# Reshaping a minibinder against an Anaerobiospirillum DUF1036 protein

The target, a DUF1036 domain-containing protein from Anaerobiospirillum, poses a mixed chemical problem. Its site combines exposed strand backbone with aromatic rings, acidic side chains and lysines. A binder has to cover the greasy parts while compensating the polar groups for the water it displaces.

Target sequence: MSKKSITAALALGVASLSFNAQALVLDCKNVAQVPIAVAVSYLDYDGKTWLVEGWYNFEPGEHAKIDLDSTNNIFYIYGEFQEGSEVSGGNGSLNLPIYYRTFKYVQGQNALQADKNVNFVRGVASNGVAEIAFGPLQSEAPQPPQGQPAPQAPRQ

Starting minibinder, 91 residues: MSEPERILEEIREVIRRNGLPPRAYRRRDRYYLAFPLGATEEEREAALERFLEETDLPVERVEDLGPVARRAEPDDEGFSGNYYVYRLVLA

All structures and effects described here were predicted by a model, and none was checked by experiment.

In the starting complex, the binder's third strand made backbone hydrogen bonds with target K65. Binder R27, R28 and R30 gathered around target D69, while binder R71 reached from a loop to target E53, W55 and Y56. Each candidate was made from the current lead, the best design up to that point, and compared with it.

## 1. R28I and R71E

The first candidate combined R28I and R71E, and its predicted affinity was much lower. Binder R28, in a loop, had formed salt bridges with target D44 and D69 and rested against Y45. Binder R71 had lain along target E53 through Y56 and K104, pairing with the charge of E53 and hydrogen-bonding to T102.

The mutant could not be placed reliably, so its contacts were unknown. Isoleucine cannot form a salt bridge, and glutamate would probably repel target E53, so either mutation could have done harm. The starting design remained the current lead.

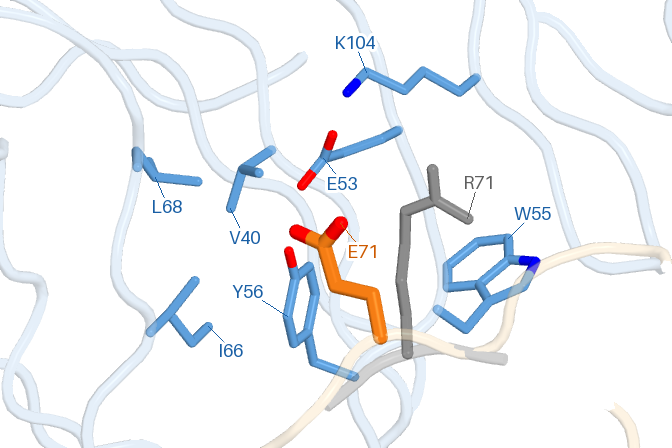
R71E overlaid on the earlier pose near target E53, W55, Y56 and K104, with the old side chain gray, the new one orange and target residues blue. Each close-up shows one of several predicted models, with close polar atoms joined by dashes; only those that persist from model to model count as bonds in the text.

## 2. R70K and R71E

Pairing R70K with R71E also left predicted affinity far lower. Binder R70, in the same loop as R71, had only grazed target Y56, and no dependable complex emerged for the mutant. Because lysine preserved the charge at this marginal position, the charge reversal at 71 was the likelier cause, although it was not tested alone. Neither mutation was kept.

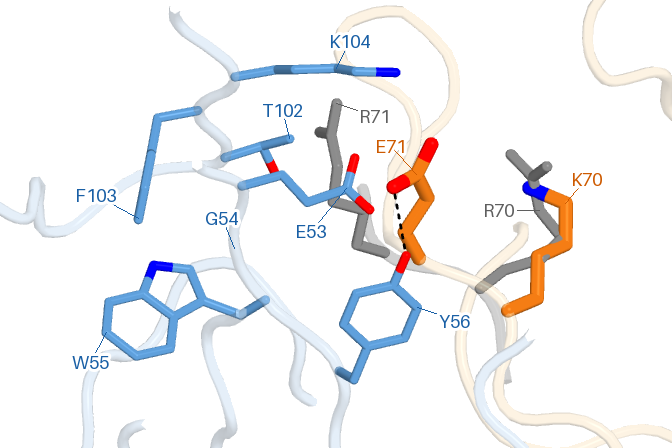
R70K and R71E with target E53, W55, Y56 and T102.

## 3. V68I and N82V

With V68I and N82V, predicted affinity was higher. On the binder's third strand, V68 had merely brushed target A64, K65 and D67, whereas the larger I68 settled against K65. On the fourth strand, V82 gave up the asparagine's hydrogen bond to target E62, still touched E62 and A64, and reached F58 as the binder shifted.

Both new side chains are branched, hydrophobic and well suited to strands. Better nonpolar packing plausibly outweighed the lost hydrogen bond, though the credit could not be divided. This candidate became the current lead.

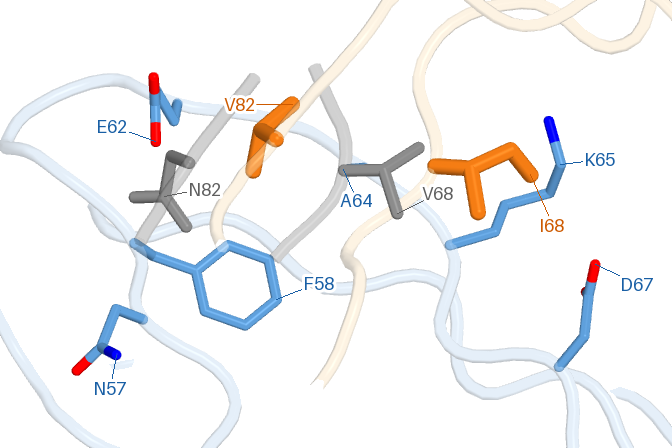
V68I and N82V beside target F58, E62, A64 and K65.

## 4. A69L

A69L alone gave a much lower predicted affinity. Binder A69, on the third strand, had sat against target F58 while its backbone hydrogen-bonded to that of K65. Leucine retained these contacts and added target Y56, but the binder moved. Binder P67 left target A64, and binder R71 lost its hydrogen bonds to target T102 and the F103 backbone.

The extra bulk apparently fitted only at its neighbours' expense, so a new local contact can come with a net loss. Alanine stayed.

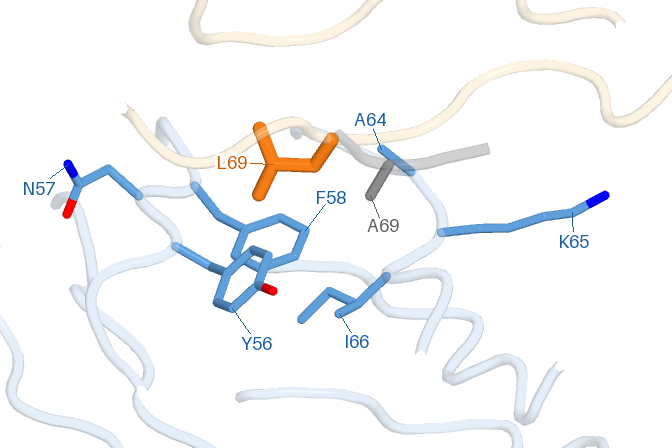
A69L among target Y56, F58, A64 and K65.

## 5. E53D and V82E

Predicted affinity fell sharply when the binder received E53D and V82E. The binder's own E53, in its second helix, had scarcely met target K3, while V82 had nestled against target F58, E62 and A64.

No trustworthy pose was found for this candidate. A carboxylate at 82 would face an aromatic ring and another acid, making V82E the stronger suspect, but E53D could not be cleared. Both were discarded.

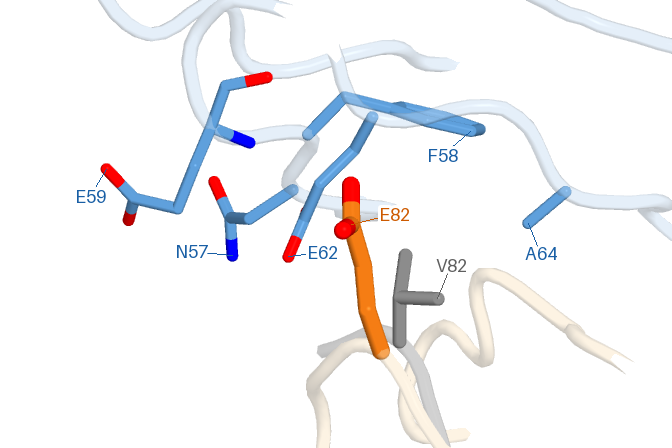
V82E overlaid on the earlier pose, near target F58, E59, E62 and A64.

## 6. L37R

L37R left predicted affinity essentially unchanged. In a binder loop, leucine had made only glancing contact with target E62, and arginine formed a salt bridge with it. Meanwhile the pose shifted and binder V82 lost contact with target F58. The gain and loss may have cancelled, or the bridge may have been worth little, as is common where water competes for charges. The current lead kept L37.

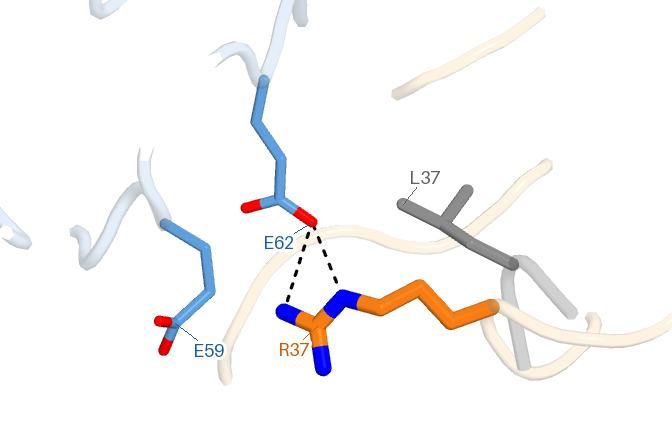
L37R alongside target E59 and E62.

## 7. P67K

The next candidate, P67K, had higher predicted affinity. On the binder's third strand, lysine did what proline had done, lying against target A64 and sharing a backbone hydrogen bond with K65. The differences lay elsewhere: in an adjusted pose, binder P74 met target T102, while binder V82 parted from target F58.

The local contacts did not explain the gain. Proline restricts the backbone and often distorts strands, so its removal may have mattered more than the added charge. P67K was carried forward.

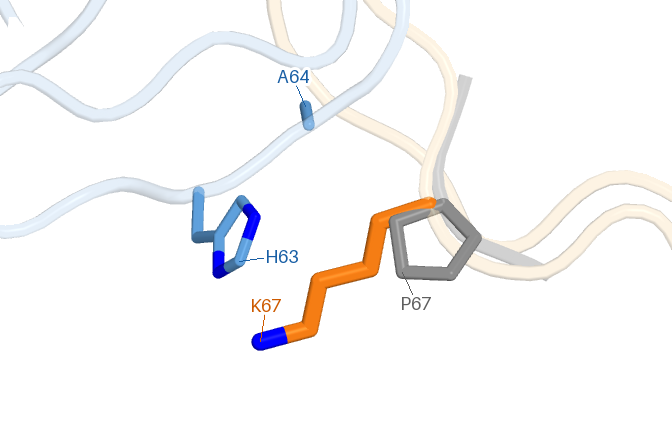
P67K next to target H63 and A64.

## 8. R27K and V82P

Together, R27K and V82P produced about the same predicted affinity as the current lead. On the binder's first strand, K27 preserved the hydrogen bond to the target's D67 backbone and the salt bridge with D69, but no longer leaned on D67. Binder P82 held on to target E62 and let go of A64, and the pose moved.

The preserved polar contacts may have been enough to make the thinner packing tolerable. The pair was not adopted.

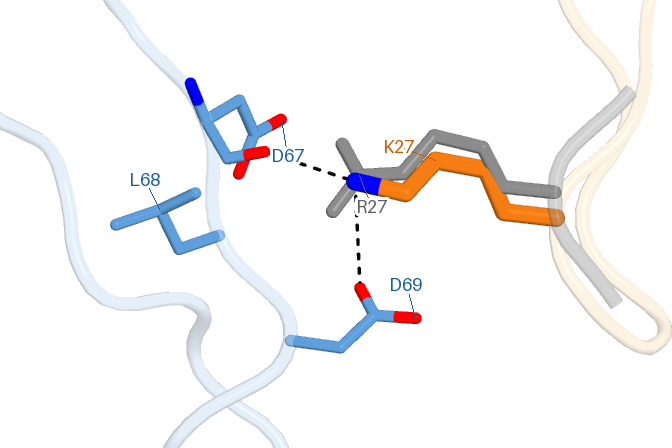
R27K with target D67, L68 and D69.

## 9. E60Y and R70H

E60Y and R70H raised predicted affinity. Position 60, on the binder's third strand, had no persistent target contact before or after. In the loop, H70 only skimmed target W55 and Y56, as R70 had.

The binder did reposition, bringing its A69 against target Y56, its V82 back to target F58, and its S80 into a hydrogen bond with target N57. The benefit thus seemed indirect and could not be assigned to either mutation. Both entered the current lead.

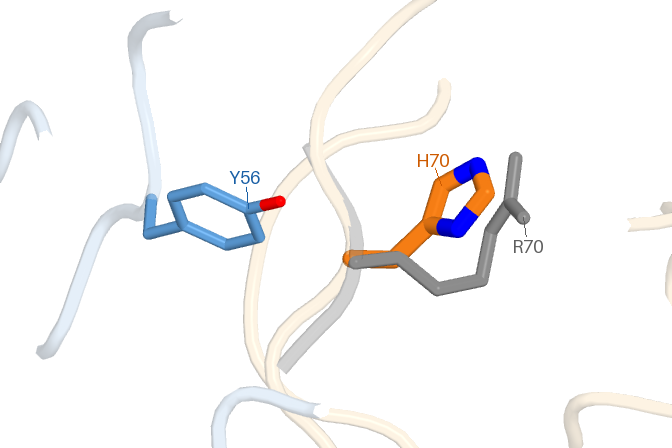
R70H near target Y56.

## 10. E73Q and V82I

For E73Q with V82I, predicted affinity was far lower. Binder loop residue 73 barely reached target T102 in either form, and I82 touched target F58, E62 and A64 just as valine had.

Elsewhere, binder R27 gained a salt bridge with target D67. However, hydrogen bonds from binder L65 to target K65 and from binder R71 to the target's F103 backbone disappeared, as did binder A69's contact with target Y56. Added bulk at 82 or lost charge at 73 might have disturbed the fit. The current lead stood.

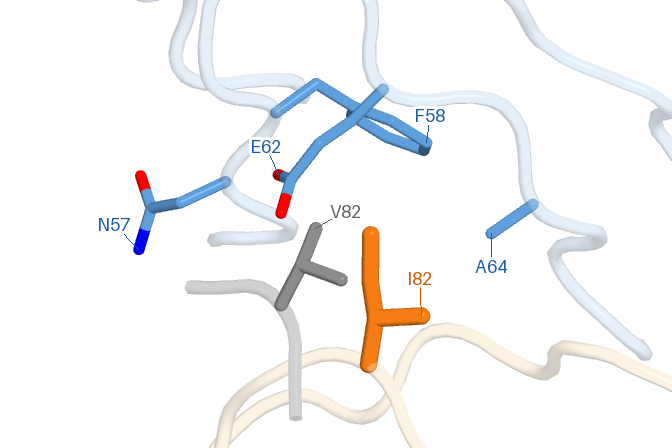
V82I among target N57, F58, E62 and A64.

## 11. R71N and A72G

A steep drop in predicted affinity followed R71N and A72G. Binder N71 still touched target W55 and Y56, but offered E53 a hydrogen bond in place of a salt bridge and no longer bonded to T102 or F103. Binder G72 lost the backbone hydrogen bond that alanine had made to target T102. As the pose shifted, binder R27, A69 and P74 also lost packing.

Asparagine lacks arginine's reach and charge, and glycine may have loosened the loop. Neither was retained.

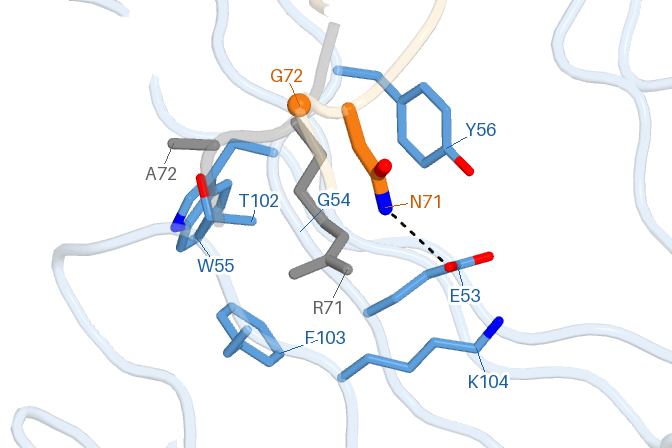
R71N and A72G with target E53, W55, Y56, T102 and F103.

## 12. R28K and E77D

R28K with E77D came out much lower in predicted affinity. Binder R28 had bridged to target D44 and D69, whereas lysine reached only D44. Binder loop residue 77 lost its faint contact with target T102, and in the altered pose R71 lost its hydrogen bond to that threonine.

Arginine's broad guanidinium group can span neighbouring acids more readily than lysine's amine, which may explain the result, although E77D could have contributed. The candidate was set aside.

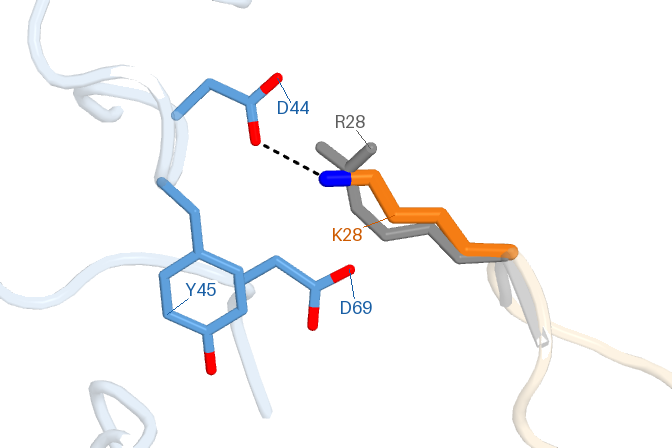
R28K near target D44, Y45 and D69, with the old binder overlaid on the new pose.

## 13. E73K

On its own, E73K lowered predicted affinity greatly. Lysine, like glutamate, hardly touched target T102. The binder shifted and its R27 gained a salt bridge with target D67, but its A69 left target Y56, and its R71 and S80 lost hydrogen bonds to the target's F103 backbone and N57, respectively.

Direct contacts at 73 offered no explanation. Glutamate may instead have helped hold the loop in shape. E73 remained.

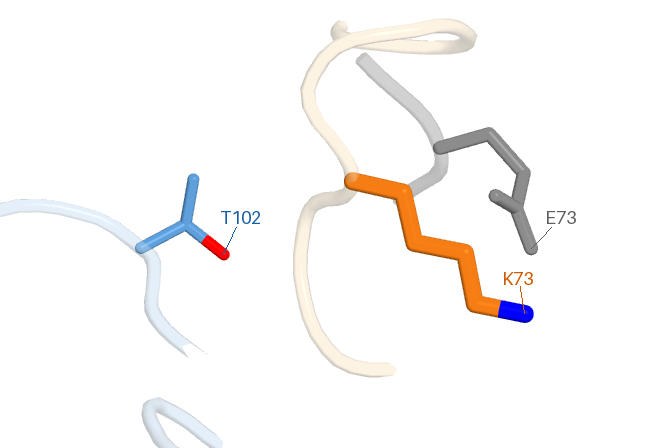
E73K and target T102, with the old binder overlaid on the new pose.

## 14. E73L

Predicted affinity was also much lower with E73L. Contact with target T102 stayed marginal. Binder R27 again gained the bridge to target D67, while binder A69 and V82 lost target Y56 and F58, respectively.

Since leucine is neutral, added positive charge could not account for every loss here. Glutamine, lysine and leucine all removed a carboxylate, suggesting that the acid itself mattered. The mutation was dropped.

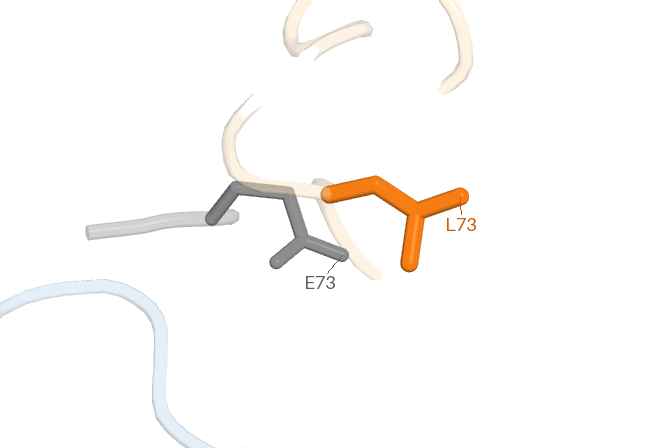
E73L, with no target residue close enough to be drawn.

## 15. R28H

R28H resulted in far lower predicted affinity. The binder moved, and arginine's salt bridges with target D44 and D69 gave way to a histidine hydrogen bond with D69. Shorter and mostly uncharged at neutral pH, histidine probably could not satisfy this acidic patch. This single mutation supported the role suspected for R28, which was retained.

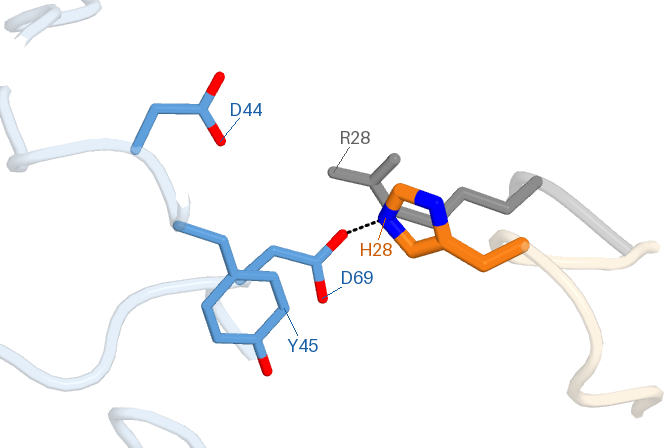
R28H beside target D44, Y45 and D69.

## What this target wants from a binder

The best design was candidate 9, carrying E60Y, P67K, V68I, R70H and N82V. Its predicted affinity was much higher than that of the starting design, and its interface was modelled with confidence.

Final sequence: MSEPERILEEIREVIRRNGLPPRAYRRRDRYYLAFPLGATEEEREAALERFLEETDLPVYRVEDLGKIAHRAEPDDEGFSGVYYVYRLVLA

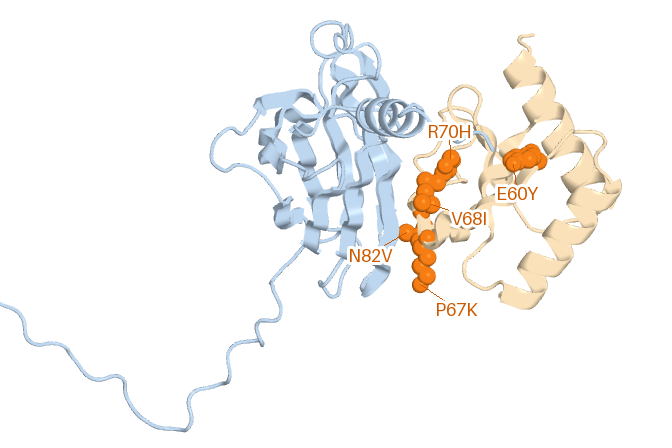
The final complex, with the target pale blue, the binder pale orange and side chains that differ from the start as orange spheres.

The predictions favor a binder strand that pairs with the backbone at target K65, supported by arginines facing the target's acids. Binder R28 serves target D44 and D69, helped at D69 by R27 and R30, while binder R71 combines charge, packing and hydrogen bonding around target E53, W55, Y56 and T102. Lysine appeared tolerable at binder position 27.

Near target F58, the models prefer compact nonpolar side chains: alanine at binder position 69 and valine at 82, the latter introduced with isoleucine at 68. They also favor lysine over proline at 67, Y60 and H70 as a pair, and glutamate at 73 despite its minimal contact. They argue against replacing binder R28 or R71, adding leucine's bulk at 69, removing the acid at 73 and, less certainly, placing an acid at 82.